# Mutating a minibinder against a Nocardioides polyketide cyclase/dehydrase

The surface covered by the binder consists of an exposed β-strand, the loop that follows it and a neighboring helix, with nonpolar side chains interspersed among charged ones. It belongs to a Nocardioides protein annotated as "polyketide cyclase / dehydrase and lipid transport", of which the sequence here may be one domain. The 80-residue binder lays its sixth strand alongside the target's strand, while its fifth reaches the helix.

Target sequence: MSIFRRRSATVGSGERVLASAPVMGSDDVVAATREALYVAGRRLPWEQVHDAGWDSESSLLTVTENDRTVHRIAVDAPARLLQLVRERVTASVVVQRAVPLPFGTARVVARRAGGGAREITWVVEYDDLADPDDPAVAALVQATLERAQDDVGEP

Starting binder sequence: RLRTVRLPVDHNGKRFELEIPYDSDSDAPTVTSYYSEDFGYDITATVSVDEDGNVFVQALGYNDDTGDFFFRRFYIDPNQ

This is the structural model for those sequences.
């Protein structure tokens, strides 16, 4: 017998749950907002995450805070939550797009300052094999940059 | 100057170190992306050096086949 019930965490004013997953063997959930991870009855802002990890074999989400508090949480069916965790722990990065190069790699990266600021700075990152002065590389980077900027037009 | 920071990672009971290159004289972050065959993860790492010479490192390792990942950040005072 299954009843669909909303499992929810109380989140801070102005925050919205973007993904959540049930804690196995409990009525609790792990929930993520744009600003924070809600875990073990705590609100953990993303900038306070020192370590995080997922082990698919044990279904264990591990999160370590800057103050070294460790949370080890068995989580059920957390795919959307895990994707959000990965995205948010790199909080200064908004969008990454690989640039298809014949040699080496490059990425177009949108970066956001921490906190509530929404200003976006665009950076292009190259590995050691890519030549940023090559006109063919520059053209591919520019095309990728324009596409990524179009995608970020939404908040 | 090109330098290497060692980033210890403890993931799923296994401990290993990532060696991440950076330019200690650059005021721009060094970003590295590669596949680590030794660990089986796609690695994306950022190293920044502040005006006092402190090193900030973060790295994300992701296995697209299993969904396993690790993330680690820390701050190194190079004057130790």
């Amino acid at each position: 017998m299954s009843i669909f019930r909303r499992r929810s965490a109380t989140v801070g004013s102005g925050e919205r749950v973007l993904a959540s997953a049930p804690v196995m063997g409990s009525d609790d959930v792990v929930a993520a907002t744009r600003e924070a991870l809600y875990v073990a009855g705590r609100r953990l802002p993303w900038e306070q995450v020192h370590d995080a990890g997922w082990d698919s074999e044990s279904s264990l989400l591990t999160v370590t805070e800057n103050d070294r508090t460790v949370h080890r949480i068995a989580v059920d069916a957390p795919a959307r939550l895990l994707q959000l965790v990965r995205e948010r722990v790199t909080a200064s990065v908004v969008v990454q797009r690989a640039v298809p190069l014949p040699f080496g790699t490059a990425r177009v990266v949108a970066r956001r300052a921490g906190g509530g600021a929404r200003e976006i700075t665009w950076v292009v990152e190259y590995d050691d094999l890519a030549d940023p002065d090559d006109p063919a590389v520059a053209a591919l980077v520019q095309a990728t940059l324009e596409r990524a900027q179009d995608d970020v037009g939404e908040p | 100057r090109l330098r290497t920071v060692r980033l210890p990672v403890d993931h799923n009971g296994k401990r290993f170190e990532l060696e991440i290159p950076y330019d200690s004289d650059s005021d721009a972050p060094t970003v590295t992306s590669y596949y680590s065959e030794d660990f089986g993860y796609d690695i994306t790492a950022t190293v920044s050096v502040d005006e006092d010479g402190n090193v900030f490192v973060q790295a994300l390792g992701y296995n697209d086949d299993t969904g396993d990942f690790f993330f680690r950040r820390f701050y190194i005072d190079p004057n130790q």

All structures and binding effects here are model predictions, and experiments might show otherwise. In each round, a script mutates the baseline, meaning the best design so far, and the variant is compared with it.

## Round 1: Y62W

Binder Y62, on the fifth strand, rests against R86 of the target helix. Replacing it with tryptophan is predicted to diminish binding. W62 reaches target L82 as well as R86, but the pose shifts, suggesting that the larger ring does not fit the original arrangement. The starting design remains the baseline.

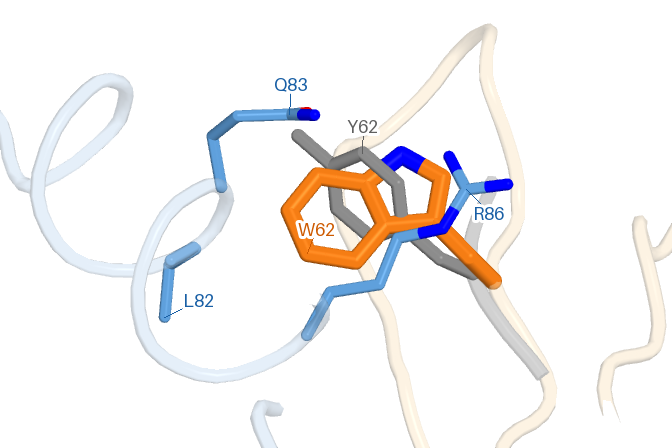
Y62W beside target L82, Q83 and R86, with the old side chain in gray, the new one in orange and target residues in blue. Throughout, dashed lines are the polar contacts of just the one model drawn; a bond that most other predictions lack is treated as absent in the text.

## Round 2: Q58R/R72Y

Binder Q58, on the fifth strand, only grazes target V89 and T90, while R72, on the sixth, forms a salt bridge with target D51. The double mutant is level with the baseline by the score and is not kept.

In a shifted pose, R58 hydrogen-bonds to the backbone of target T90 and meets V93. Y72 still touches D51 but cannot form a salt bridge, and binder R73 trades backbone hydrogen bonds with target H50 for one with D51. Gains and losses may cancel.

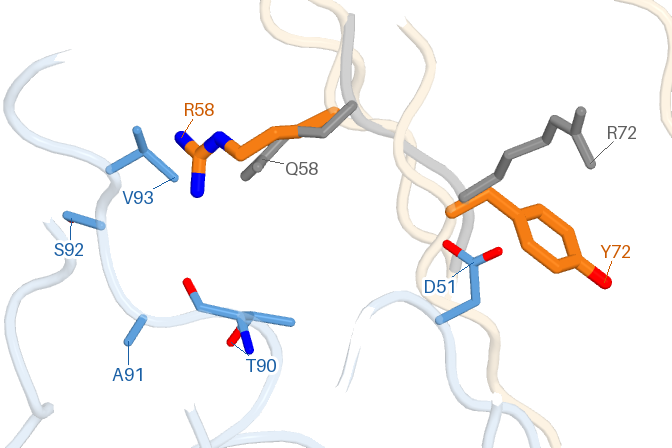
Q58R/R72Y with target D51, T90, A91 and V93.

## Round 3: F69L/R73H

Both mutations fall on the sixth strand. Binder F69 nestles among target A52, G53, W54, L82, V85 and R86 and pairs its backbone with W54. Binder R73 lies against target H50 and hydrogen-bonds to V49 and H50.

The variant is far inferior by the score and is discarded. It cannot be placed reliably on the target, so its contacts are unknown. Leucine may underfill the space that phenylalanine occupies, although R73H could also be responsible.

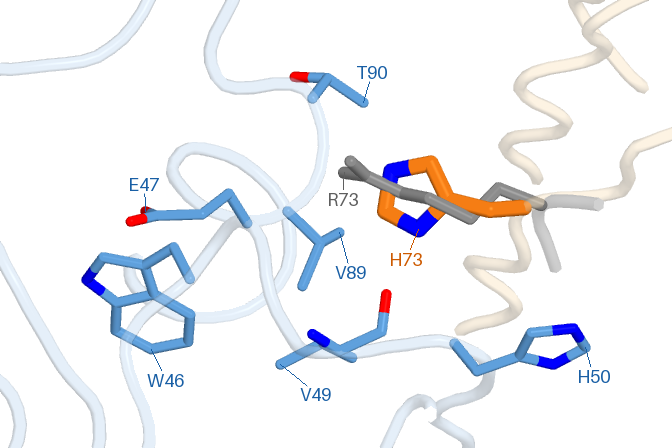
R73H overlaid on the baseline pose, near target V49, H50, V89 and T90.

## Round 4: F71R/R73M

Binder F71, midway along the sixth strand, touches target V89 and pairs its backbone with A52, while R73 holds the V49–H50 end. Together the mutations are predicted to diminish binding, and neither is kept.

R71 retains the phenylalanine's contacts and adds a hydrogen bond to the backbone of target V49. M73 touches target H50 and V93, with its backbone now bonding to D51 instead of H50, and binder R72 loses its salt bridge. A charge beside nonpolar V89 is a plausible cost, but is not tested alone.

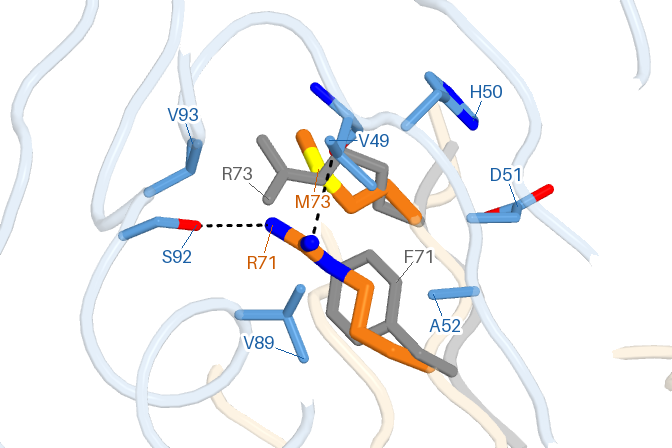
F71R/R73M with target V49, H50, D51, A52, V89 and V93.

## Round 5: L60F

On the fifth strand, binder L60 leans on target R86. The phenylalanine variant is inferior by the score, so leucine stays. F60 adds contact with target T90, and as the pose shifts, binder Y62 gains a hydrogen bond to R86 and F71 meets target A52. These gains do not explain the decline; as in round 1, extra bulk against the helix may displace the binder.

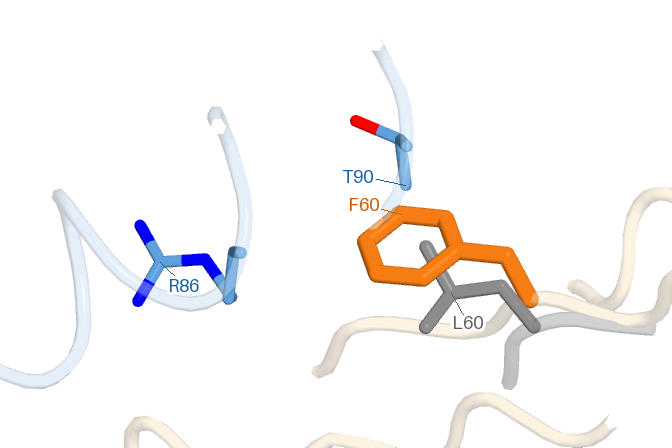
L60F beside target R86 and T90.

## Round 6: R72I

This mutation isolates binder R72, the salt-bridge partner of target D51. Isoleucine is predicted to diminish binding and is rejected. I72 touches target H50 and D51, and the shifted pose brings binder F74 against H50 while separating L60 from target R86. A branched, nonpolar side chain probably suits this polar spot poorly. The missing salt bridge may not be the whole cause, since round 2 loses it at no net cost.

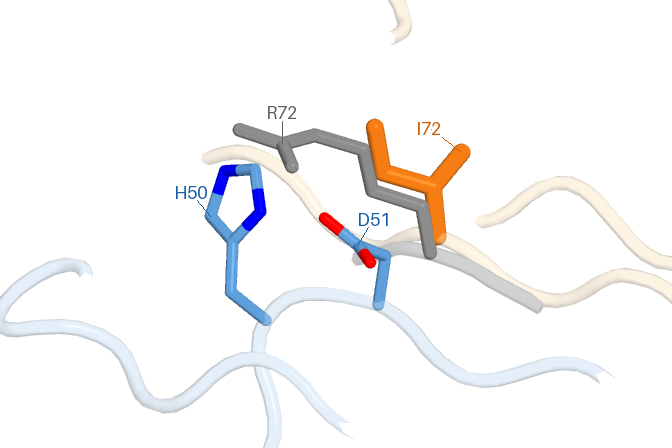
R72I beside target H50 and D51.

## Round 7: D68F

Binder D68, early in the sixth strand, hydrogen-bonds to target S56, including its backbone, but sits near the like charge of target D55. With phenylalanine here, the design is far inferior by the score, and D68 is retained. No dependable pose emerges. The hydrogen bonds probably matter more than any repulsion from D55, and the bulky ring may also be hard to accommodate.

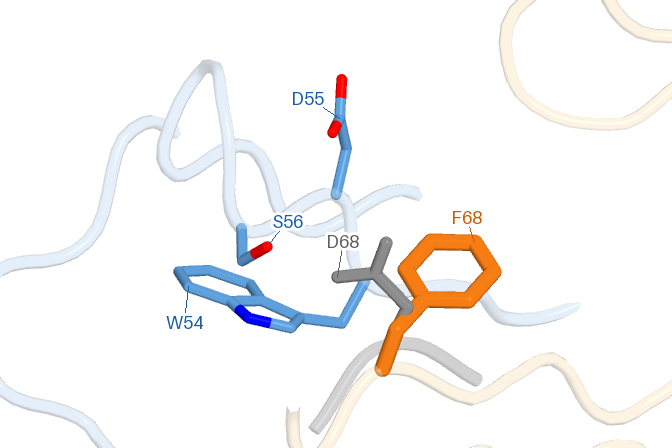
D68F overlaid on the baseline pose, near target W54, D55 and S56.

## Round 8: H11I

Binder H11, on the first strand, makes only glancing contact with target G53 and W54. Isoleucine leaves predicted binding about the same and is not adopted. I11 has no persistent target contact, and binder D68 replaces N12 against target D55. The histidine apparently contributes little that could be lost.

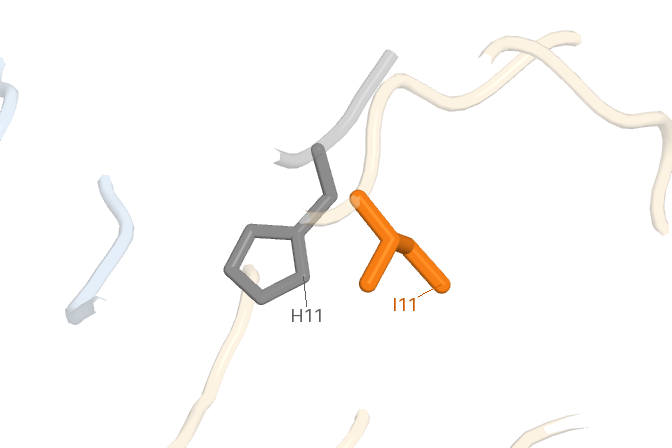
H11I, with no target residue close enough to be drawn.

## Round 9: S33D

Binder S33 lies on the third strand and has no lasting contact with the target. The aspartate variant ties with the baseline by the score and is set aside. D33 also stays clear of the target, which likely explains why the added charge has little effect.

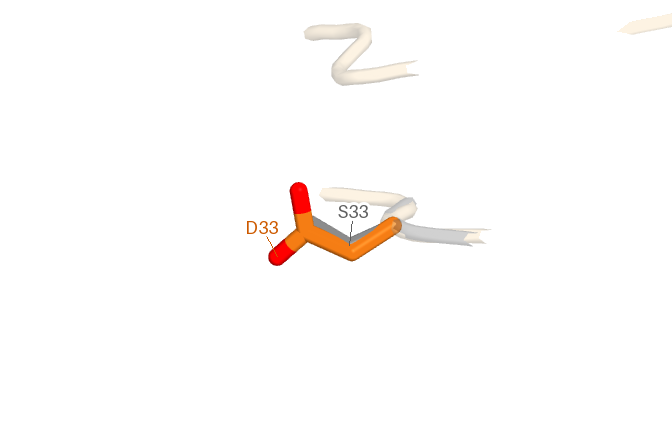
S33D, with no target residue within drawing range.

## Round 10: F69M/R72Y

Binder F69 spans the target's strand and helix, and R72 pairs with target D51. Mutating both is predicted to diminish binding, leaving the baseline unchanged.

M69 keeps its contact and backbone pairing with target W54 but loses A52, G53, L82, V85 and R86. Y72 touches D51 without a salt bridge. Because R72Y is tolerated alongside Q58R in round 2, suspicion falls on methionine, which lacks the broad face of an aromatic ring. That assignment remains an inference.

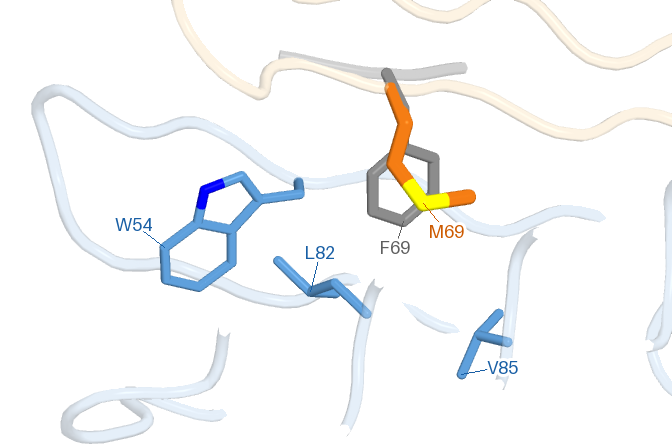
F69M with target W54, L82 and V85.

## Round 11: R73T

Binder R73, which touches target H50 and hydrogen-bonds to V49 and H50, is now mutated alone. Threonine is predicted to boost binding, and this variant becomes the baseline.

T73 keeps the contact and backbone pairing with target H50. It gives up the bond to V49, but hydrogen-bonds to the H50 backbone and, through its own backbone, to D51. Elsewhere, binder N12 gains a hydrogen bond to the backbone of target W54, L60 leaves target R86, and R72 loses its salt bridge. Threonine favors β-strands and holds a hydroxyl close to the main chain, which may make for neater pairing with the target.

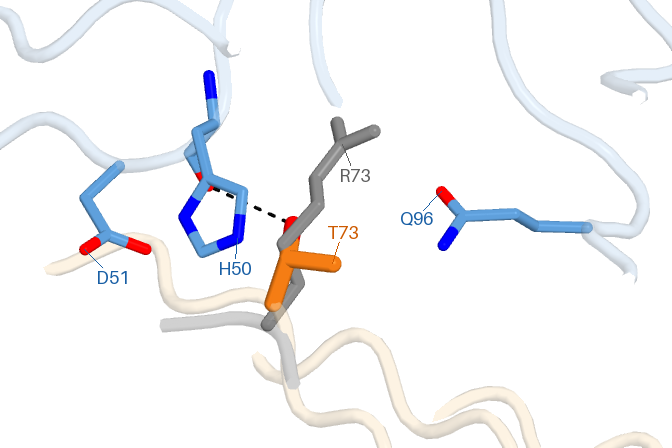
R73T with target H50, D51 and Q96.

## Round 12: Y62V/R72Y

In the new baseline, binder Y62 still rests on target R86, while R72 touches target D51 and hydrogen-bonds to the A52 backbone. The double mutant is inferior by the score and is dropped.

V62 scarcely reaches R86, and Y72 loses the bond to A52. Binder L60 and F71 gain contacts with target R86 and T90, respectively, while F56 leaves target Q96. Either mutation could account for the decline, since each weakens a contact.

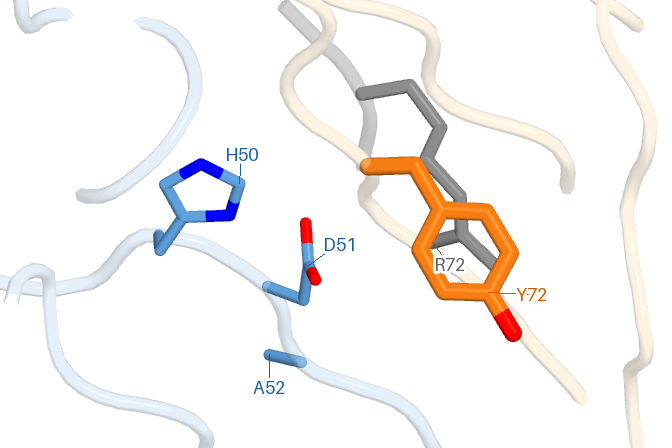
R72Y beside target H50, D51 and A52.

## Round 13: G67D/T73I

Binder G67, on the sixth strand, brushes target W54, and T73 hydrogen-bonds to target H50 and D51. These mutations together are predicted to diminish binding, so the R73T baseline stands.

D67 comes only marginally into contact with target W54 and R86. I73 still touches H50 but loses the hydrogen bonds, and binder N12 loses its bond to W54. Isoleucine is β-branched like threonine, so the result hints that the hydroxyl matters, although replacing glycine may carry its own cost.

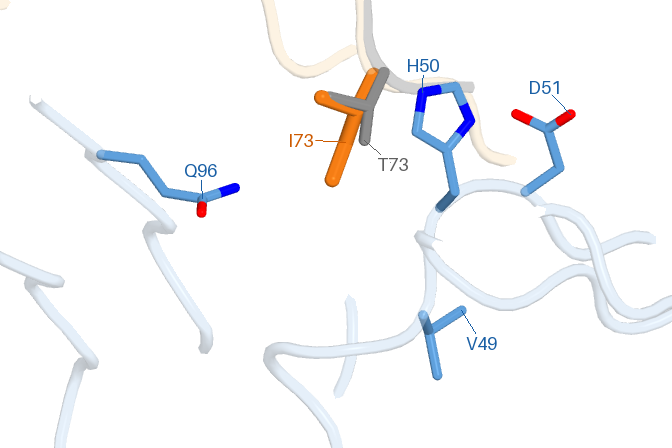
T73I with target V49, H50, D51 and Q96.

## Round 14: S48D/F56Y

Binder S48, on the fourth strand, has no steady partner, and F56, on the fifth, lies against target Q96. Predicted binding is essentially unchanged by the pair, which is not carried forward. D48 forms a salt bridge with target R97, and Y56 keeps the Q96 contact. An exposed salt bridge may yield little once its charges have given up their surrounding water.

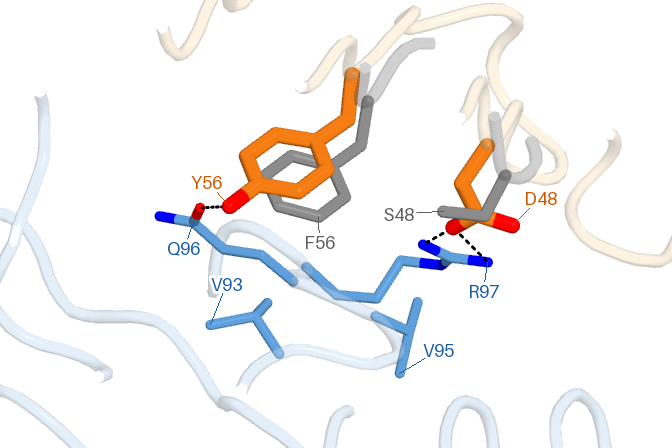
S48D/F56Y with target V93, Q96 and R97.

## Round 15: H11F/S48E

Both positions are peripheral in the baseline: binder H11 skims target G53 and W54, and S48 is unengaged. The double mutant is superior by the score and becomes the baseline, with R73T retained.

F11 settles against target G53, where the absence of a side chain leaves room for a flat ring. E48 touches target V93 and forms a salt bridge with R107. As the pose shifts, binder F56 moves from target Q96 to R107 and E125, Q58 meets target T90, and L60 moves from T90 back to R86. Binder N12 loses its bond to target W54. Glutamate's longer reach may matter, as may the new ring, but their contributions cannot be separated.

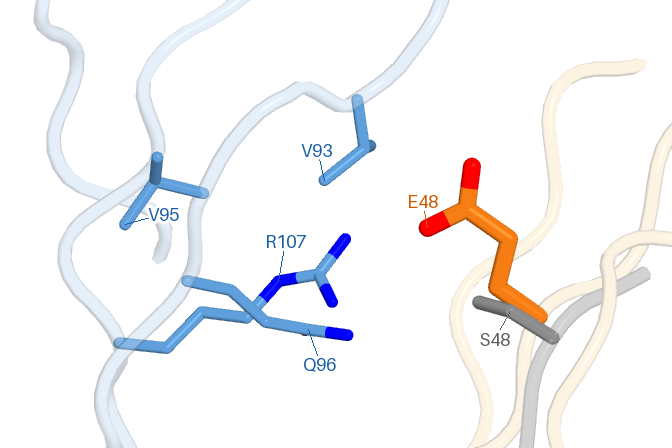
S48E with target V93, V95, Q96 and R107.

## Round 16: F56K/Y62Q

Binder F56 now lies against target R107 and E125, and Y62 against target R86. Exchanging both rings for polar side chains is predicted to diminish binding, and the variant is rejected.

K56 finds no stable partner, despite its potential to pair with E125. Q62 still touches R86, but the pose shifts, and binder Q58 and L60 lose target T90 and R86, respectively. Aromatic faces may suit these arginines better than flexible polar chains do, though neither mutation is isolated.

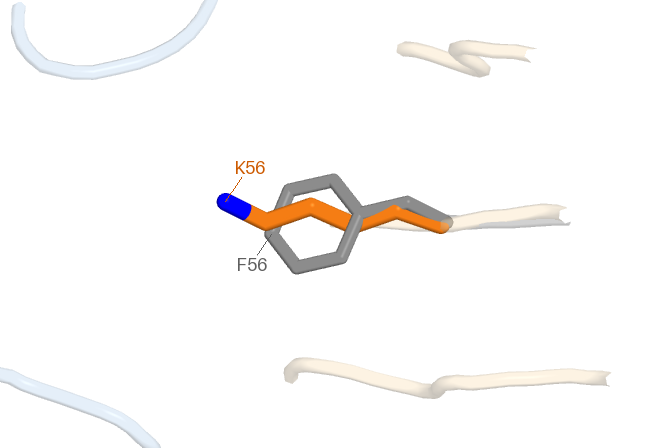
F56K, with no target residue near enough to be shown.

## Round 17: Y62F

This mutation removes only the hydroxyl from binder Y62, which sits against target R86. By the score, the variant is inferior, so tyrosine stays. F62 still touches R86, but the pose shifts and binder Q58 loses target T90. The hydroxyl may help position the ring beside the arginine, although it makes no evident hydrogen bond to the target in the baseline.

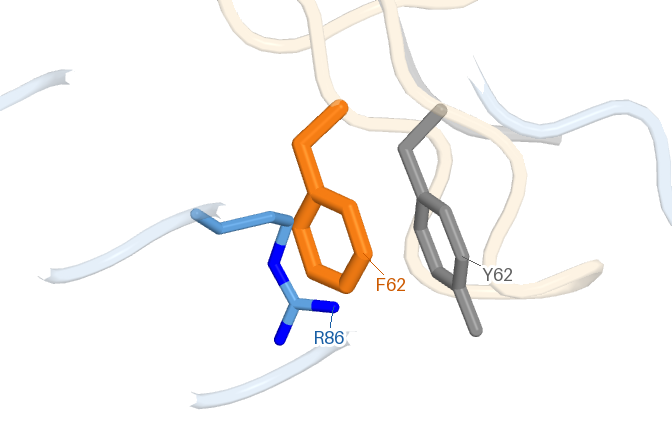
Y62F beside target R86.

## The best design and what the target favors

The best design is the round 15 variant, H11F/S48E/R73T. It is far superior to the starting design by the score, and its interface is predicted with confidence.

Final binder sequence: RLRTVRLPVDFNGKRFELEIPYDSDSDAPTVTSYYSEDFGYDITATVEVDEDGNVFVQALGYNDDTGDFFFRTFYIDPNQ

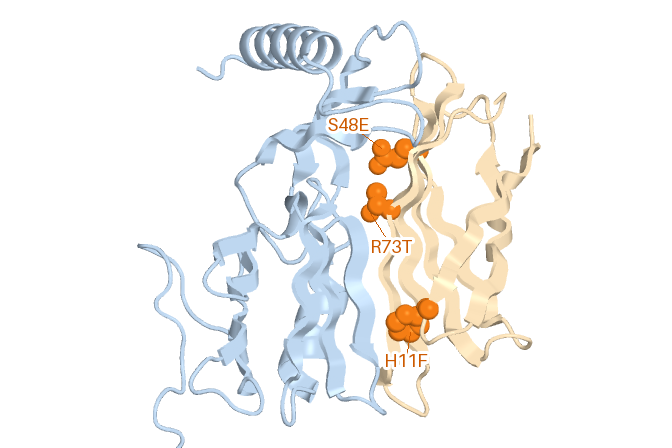
The final complex, with the target in pale blue, the binder in pale orange and side chains that differ from the start as orange spheres.

The predictions favor a binder whose sixth strand pairs with the target's backbone from H50 to W54. Binder position 68 suits a small hydrogen-bonding residue such as aspartate for target S56. Phenylalanines at binder 69 and 71 cover the nonpolar surface around target L82, V85 and V89, although their replacements are tested only in pairs. At binder 72, arginine is preferred to isoleucine beside target D51, even though the best design lacks that salt bridge. At binder 73, threonine is preferred to arginine beside target H50.

Against target R86, the predictions favor leucine at binder 60 and tyrosine at 62. At the margins, they favor the combination of phenylalanine at binder 11, over target G53, and glutamate at 48, opposite target R107. Binder F56 and Y75 also cover R107 and E125, though Y75 is untested.

The changes to avoid, on these predictions, are a bulky nonpolar residue at binder 68, larger rings at 60 or 62, loss of the hydroxyl at 62 and, less certainly, loss of the aromatic rings at 56, 69 or 71. An added contact or salt bridge does not by itself ensure better predicted binding.